The target was a penicillin-binding protein from Edwardsiella hoshinae: MLMRNRMNELHCARGAFTLNNDLFTILILIEESVMDIKISIADASIAPLSPHQYQAYVAELEARVKEVYPESQVLIVHDCGETTFSASGFRDNDEVRIVLHELQQDVRQNGHWRTQS

The starting binder was a 120-residue nanobody: QVQLQESGGGLVQAGGSLRLSCAASGSIYLINLFGWYRQAPGKEREFVAGIIGNWKTIYADSVKGRFTISRDNDTVYLQMNSLKPEDTAVYYCAASYNYERYGASEMDYWGQGTQVTVSS

Structure prediction before any mutation:
């Protein structure tokens, strides 16, 4: 029952292919005064999680990232495709992305959120 | 599916404050964007404020510095300060699975709206 509901509510078919003047959006441009991190979690990775587990997972991931990069702004979303990491405003954005990948894997596999119901 | 219900609207004098609430229920953990929109009589529905993912907020230029969007679990709030007569509208809570586009037609779920009236 829970798996059926999750599959029905995951919407990977939502792309930006349909454009008209009313549908153009303003993407938020991040000002260069902020170190920004975005983690987009694969829908497939969250599908087996309960709502509480997902909420706890996101909270733990954000906390772990803030421990390493305390001045960063950390956005966590989910989307279709693979999990992706972006970083801007750091001295070495590529190094940050590598660290984020390692942190996400550790939290996903070993995080305290896994004991949530 | 997701259900949204607004509350907190009313009549207020210019310069006053109101706090709108949006109670969300259903599979809300899959929502990437919650937003507030408003529609004045004879006008198109317009974006007011949004909250994306775990924290990120965005505001229409007309409300920056006066309005604050926030979220506490399954409730989304819009704190409206320094209200002006031009803020008079029906305010709608909306939710979307996307996180990059804020157009009204991009929203997946809508509330029924709450009236805000600001008298001069």
């Amino acid at each position: 029952m829970l798996m059926r509901n999750r599959m029905n509510e995951l919407h990977c078919a939502r792309g930006a292919f349909t454009l008209n003047n009313d549908l153009f959006t303003i993407l938020i441009l991040i000002e260069e005064s902020v170190m920004d991190i975005k983690i987009s979690i694969a829908d497939a990775s969250i599908a087996p999680l309960s709502p509480h587990q997902y909420q706890a997972y996101v909270a733990e991931l954000e906390a772990r990232v803030k421990e390493v990069y305390p001045e960063s702004q950390v956005l966590i979303v989910h989307d279709c495709g693979e999990t992706t990491f972006s970083a801007s405003g750091f001295r070495d954005n590529d190094e940050v992305r590598i660290v984020l990948h390692e942190l996400q894997q550790d939290v996903r596999q070993n995080g305290h959120w896994r004991t949530q119901s | 599916q997701v259900q949204l219900q607004e509350s907190g609207g009313g009549l207020v004098q210019a310069g006053g404050s109101l706090r709108l609430s949006c109670a969300a229920s259903g599979s809300i953990y899959l929502i990437n964007l919650f937003g507030w929109y408003r529609q004045a009589p004879g006008k198109e529905r317009e974006f007011v404020a949004g909250i994306i993912g775990n924290w990120k907020t965005i505001y229409a230029d007309s409300v920056k510095g006066r309005f604050t969007i926030s979220r506490d679990n399954d409730t989304v709030y819009l704190q409206m300060n320094s209200l002006k007569p031009e803020d008079t509208a029906v305010y709608y809570c909306a939710a979307s699975y996307n996180y990059e586009r804020y157009g009204a037609s991009e929203m997946d779920y809508w509330g029924q709206g709450t009236q805000v009236t600001v008298s001069s």

The site on the target combined a strand running from Gln73 to Asp79, a loop from Leu10 to Arg14, and helical patches around Glu9, Leu23 and Tyr54. All three of the nanobody's binding loops, CDR1 to CDR3, reached it. Residues are numbered sequentially along each chain, not by an antibody scheme.

All structures and binding effects here are computed predictions, not experimental findings. Each variant was built on the best design so far, called the baseline, and compared with it.

## Variant 1: S96Y

With S96Y swapped in, the nanobody ended up a much weaker predicted binder. Its Ser96, in CDR3, had only grazed target Arg14, and with tyrosine the complex could not be placed reliably. There may have been no room for a ring.

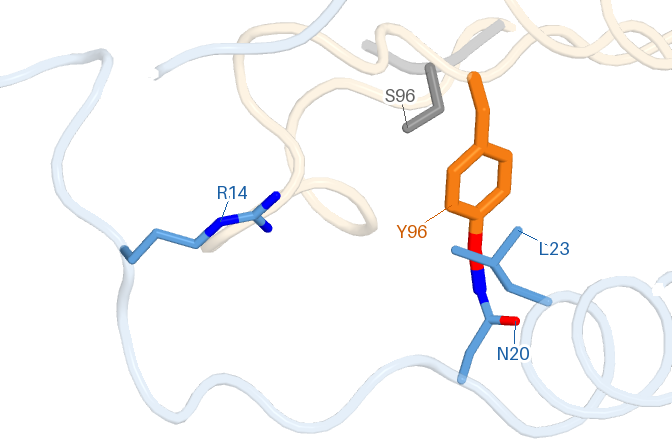
S96Y near target Arg14, Asn20 and Leu23, with the old side chain gray, the new one orange and target residues blue. These views use one predicted model apiece and draw its polar contacts as dashes; only those that persist from model to model count as bonds in the text.

## Variant 2: L30S

Next to the baseline, the L30S variant was predicted to bind worse. In CDR1, Leu30 had rested against target Glu9, Leu10 and His78, with its backbone hydrogen-bonded to His78. Serine merely brushed target His11 and His78, and the binder shifted. New contacts elsewhere apparently did not make up for the lost hydrophobic packing.

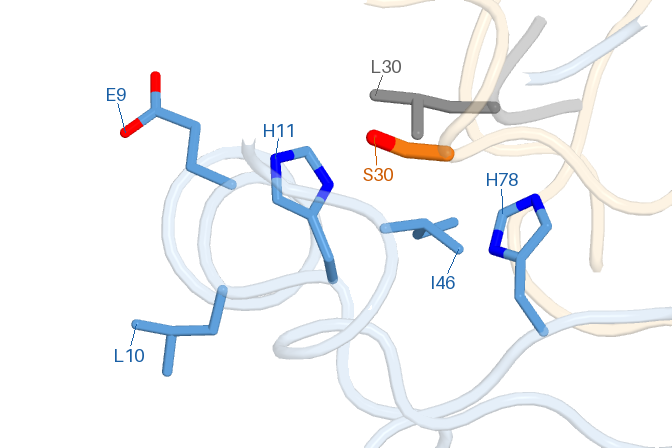
L30S among target Glu9, Leu10, His11 and His78.

## Variant 3: G53A+Y97E

Consider G53A+Y97E: predicted affinity fell far below the baseline, and no dependable binding geometry emerged. Gly53 in CDR2 had made no lasting contact, while Tyr97 in CDR3 had leaned on target His11. Either restricting a flexible glycine or trading a ring for a charge could have been responsible.

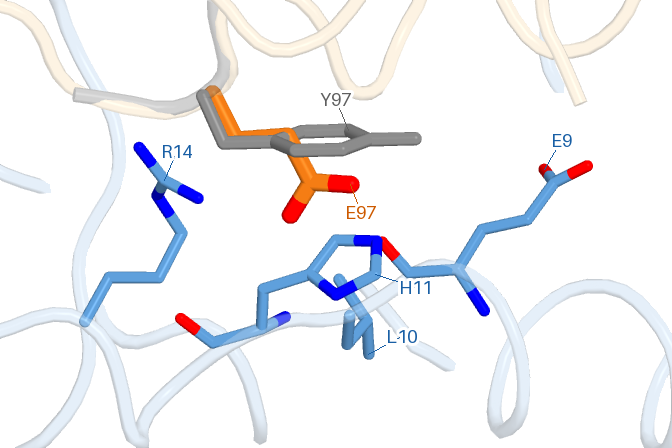
Y97E laid onto the earlier design's pose, near target Glu9, Leu10, His11 and Arg14.

## Variant 4: K56V

For the K56V variant, the modelled interface bound worse. Lys56 in CDR2 had lain against target Ile28 and Leu75, whereas valine reached only Leu75 in a shifted pose. Lysine's long carbon chain can serve as a hydrophobic surface, and valine was perhaps too short to replace it.

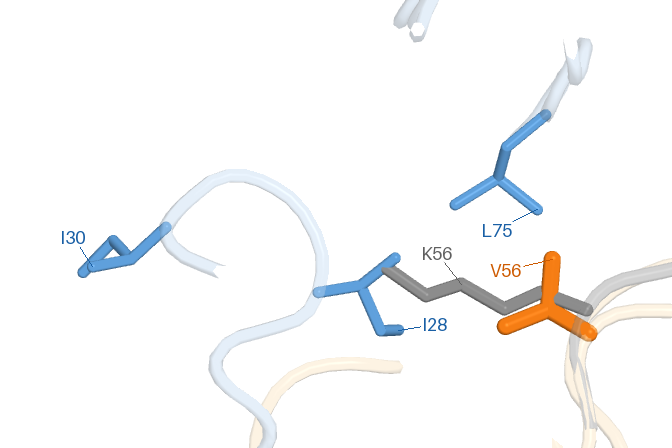
K56V beside target Ile28, Ile30 and Leu75.

## Variant 5: N54E

Swapping in N54E gave a weaker predicted binder. The pose moved, but neither side chain at this CDR2 position held a steady contact with the target, so the contacts did not explain the loss.

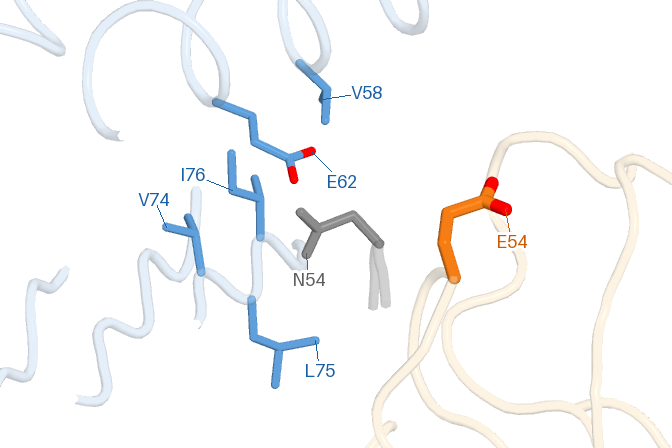
N54E near target Glu62, Val74, Leu75 and Ile76.

## Variant 6: N98Y

Compared with the baseline, still the starting design, the N98Y variant was predicted to bind better. Asn98 in CDR3 had lacked a stable partner. Tyrosine packed against target His11, Cys12 and Asp79 and hydrogen-bonded to Asp43. A large ring with a polar tip plausibly suited this partly polar surface, covering it while reaching a carboxylate.

As the binder resettled, its Tyr29 gained target Gln55, and its Leu30 stopped packing against target His78. Binder Tyr97 moved from target His11 to Glu9 and added a backbone hydrogen bond to His78. N98Y was carried forward.

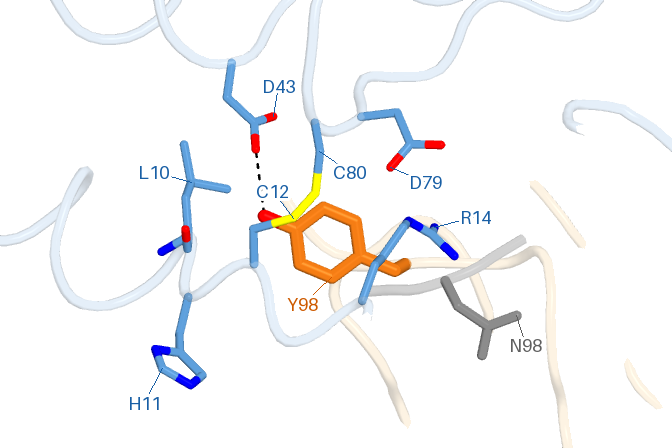
N98Y among target His11, Cys12, Asp43 and Asp79.

## Variant 7: N32D

Take N32D: relative to the new baseline, computed affinity was raised. Both asparagine and aspartate at this CDR1 position sat against target Val77 and hydrogen-bonded to the backbone of His78. Elsewhere, binder Tyr98 lost touch with target His11. The contacts did not account for the gain, though a negative charge in nearly the same shape may have been favorable. N32D joined N98Y in the baseline.

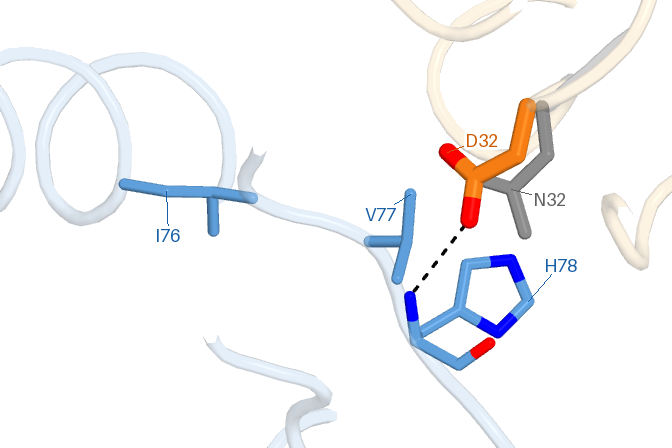
N32D beside target Ile76, Val77 and His78.

## Variant 8: K56Y

For the K56Y variant, the interface was predicted to bind far worse, with no reliable placement of the binder. By this stage its Lys56 had no persistent target contact, so no lost interaction explained the drop. A rigid ring may have fitted poorly where a flexible chain had been.

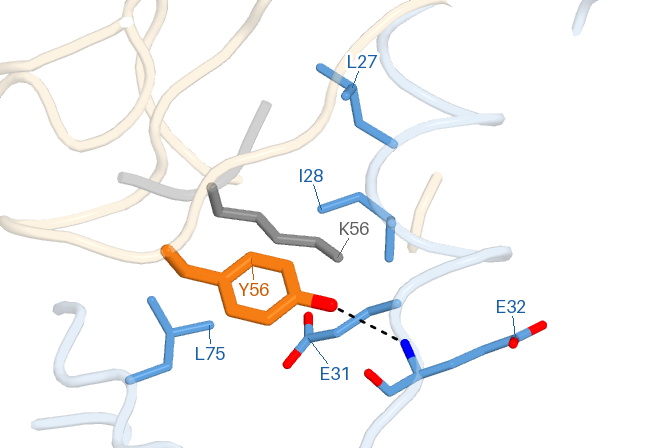
K56Y near target Leu27, Ile28, Glu31, Glu32 and Leu75.

## Variant 9: Y29M

With Y29M in place, the nanobody became a much weaker predicted binder, and its pose was uncertain. Tyr29 in CDR1 had lain across target Arg6, Pro51, Tyr54 and Gln55. This helical surface probably suited a broad, flat ring better than methionine's narrow, mobile chain.

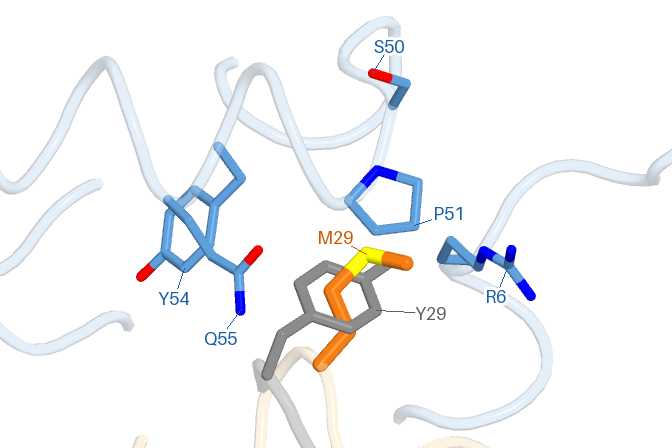
Y29M laid onto the earlier design's pose, near target Arg6, Pro51, Tyr54 and Gln55.

## Variant 10: Y102F

Next to the baseline, the Y102F variant was expected to bind about equally well. Tyr102 in CDR3 had touched target Asn20 and Phe24 and hydrogen-bonded to the Asn20 backbone. Phenylalanine, lacking the hydroxyl, only skimmed Phe24 as the pose changed. This suggested that the tyrosine's contacts added little overall. The mutation was not kept.

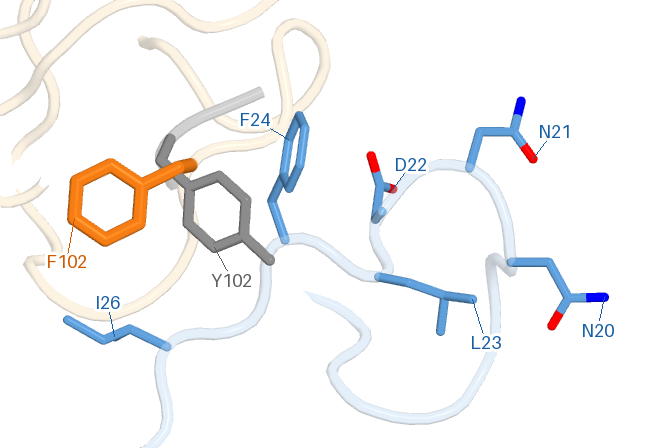
Y102F near target Asn20, Leu23 and Phe24.

## Variant 11: I58W

Consider I58W, which sharply lowered predicted affinity. Ile58 in CDR2 had rested on target Phe24, whereas tryptophan met target Ile26 and Leu29. The binder moved: its Tyr98 gained a hydrogen bond to the backbone of target His11, but its Tyr97 lost the one to target His78. The extra bulk may have pushed the binder out of a better fit.

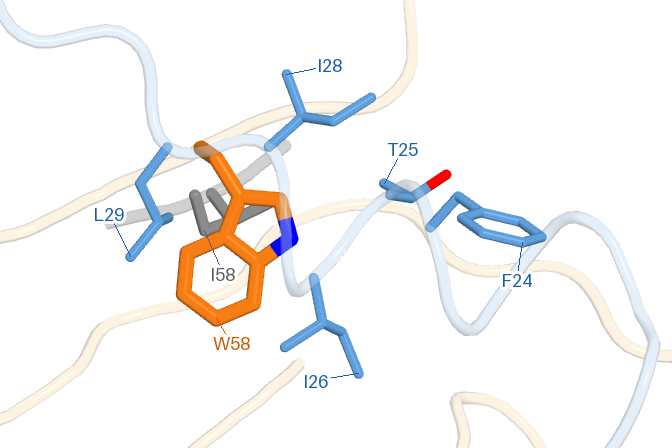
I58W among target Phe24, Ile26 and Leu29.

## Variant 12: D32E

For the D32E variant, the modelled interface bound far worse. Glutamate kept aspartate's contacts with target Val77 and the His78 backbone, and added packing and another hydrogen bond with His78. Binder Tyr98 also regained target His11. These gains gave no hint of the loss, but the pose shifted, so the extra methylene may have upset the spacing against the strand.

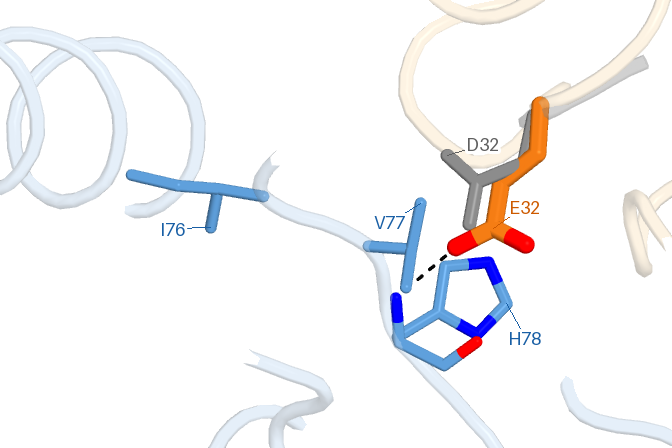
D32E beside target Ile76, Val77 and His78.

## Variant 13: S27R+Y98I

Swapping in S27R+Y98I left a far weaker predicted binder with no trustworthy pose. Ser27 in CDR1 had scarcely reached target Glu9. Binder Tyr98, by contrast, had contacted target Cys12, Phe17, Asp43, His78 and Asp79, and isoleucine could not reproduce its hydrogen bond to Asp43. Losing the tyrosine was a likely cause, although the bulky arginine was never tested alone.

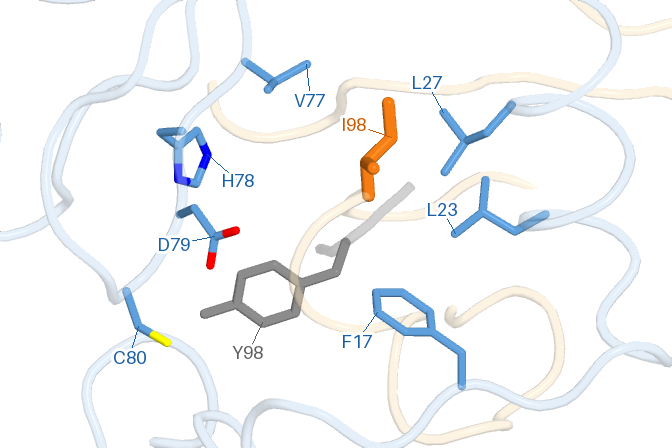
Y98I near target Phe17, Val77, His78 and Asp79.

## Variant 14: E100D+Y102L

Against the baseline, the E100D+Y102L variant was predicted to bind better. In CDR3, Asp100 remained close to the like charge of target Asp79, as glutamate had been, but gained a salt bridge to target Arg14. Leu102 settled on target Leu23, replacing the tyrosine's contacts with Asn20 and Phe24.

In the adjusted pose, binder Tyr98 touched target His11 and binder Asp108 hydrogen-bonded to it, while binder Arg101 left target Phe17. The charge pair, the hydrophobic contact or both could have helped. Both mutations entered the baseline.

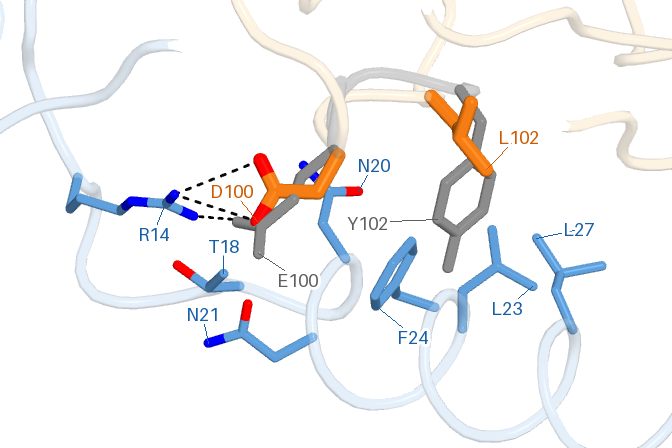
E100D+Y102L near target Arg14, Asn20, Leu23 and Phe24.

## Variant 15: L102R

Take L102R: computed affinity dropped far below the baseline. Where leucine had met target Leu23, arginine formed a salt bridge with target Asp79. The repositioned binder picked up contacts with target Phe24 and Ile28, but its Asp32 let go of target Val77 and His78, and its Ile52 left target Leu75. Loosening the hold on the strand probably cost more than the salt bridge returned.

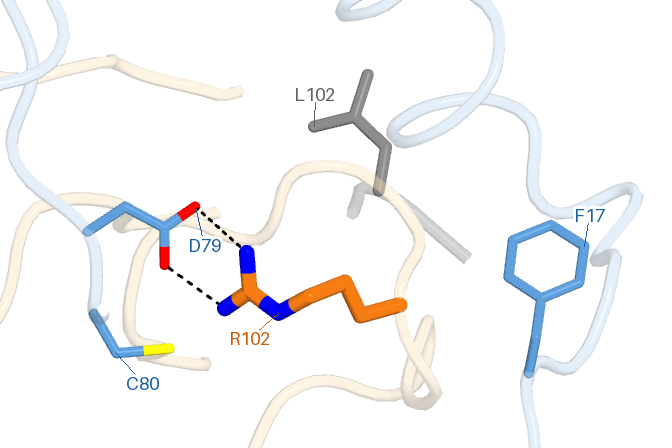
L102R, with the old binder laid onto the new pose, near target Phe17, Asp79 and Cys80.

## Variant 16: L30F+D100W

For the L30F+D100W variant, the interface was predicted to bind much worse. Binder Phe30 kept leucine's contacts with target Tyr54 and His78 but exchanged Leu10 for Ile46. Binder Trp100 covered target Cys12 to Arg14 and hydrogen-bonded to Asp79, at the expense of the Arg14 salt bridge.

The pose shifted, and despite new contacts from binder Asp32 and Asn54, binder Tyr29, Trp55 and Ile58 lost target Tyr54, Leu75 and Leu27, respectively. Either larger side chain may have dislodged this packing.

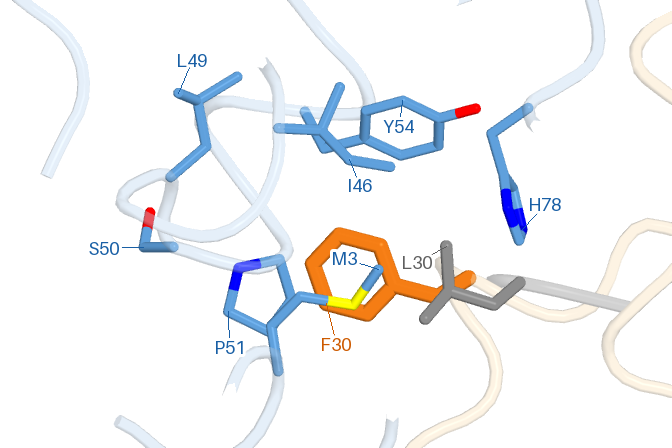
L30F among target Ile46, Tyr54 and His78.

## What this target wants

The best design overall was variant 14, carrying N32D+N98Y+E100D+Y102L and predicted to bind far better than the start: QVQLQESGGGLVQAGGSLRLSCAASGSIYLIDLFGWYRQAPGKEREFVAGIIGNWKTIYADSVKGRFTISRDNDTVYLQMNSLKPEDTAVYYCAASYYYDRLGASEMDYWGQGTQVTVSS

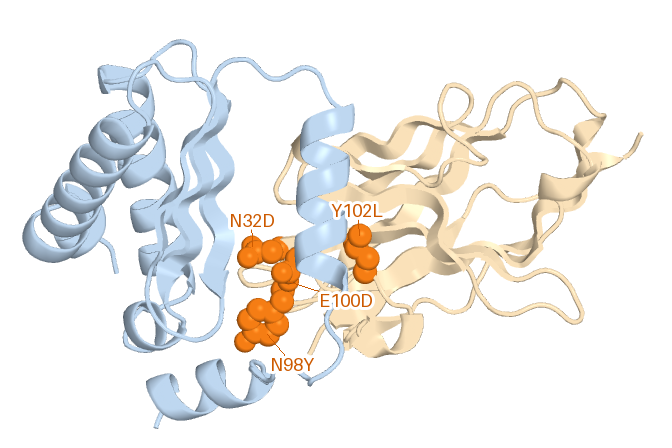
The whole final complex, with the target pale blue, the binder pale orange and side chains that differ from the start as orange spheres.

The predictions favored a binder seated along the target's strand. Binder Leu30, Asp32 and Tyr97 all hydrogen-bonded with target His78. Binder Ile52, Trp55 and Tyr99 also lined the strand, though they were never mutated.

On the binder, the clearest preferences were for tyrosine at 98, reaching target Asp43, and for a short acid at 32, where aspartate outranked both asparagine and glutamate. The predictions also favored an aromatic ring at 29, medium-sized hydrophobic side chains at 30 and 58, and lysine at 56. Aspartate at 100 and leucine at 102, facing target Arg14 and Leu23, were supported only as a pair.

The predictions argued against large rings at binder positions 56, 58 and 96, glutamate at 54 and arginine at 102. They also cautioned against judging a mutation by its own new contacts, since an added hydrogen bond or salt bridge could accompany a much poorer modelled interface.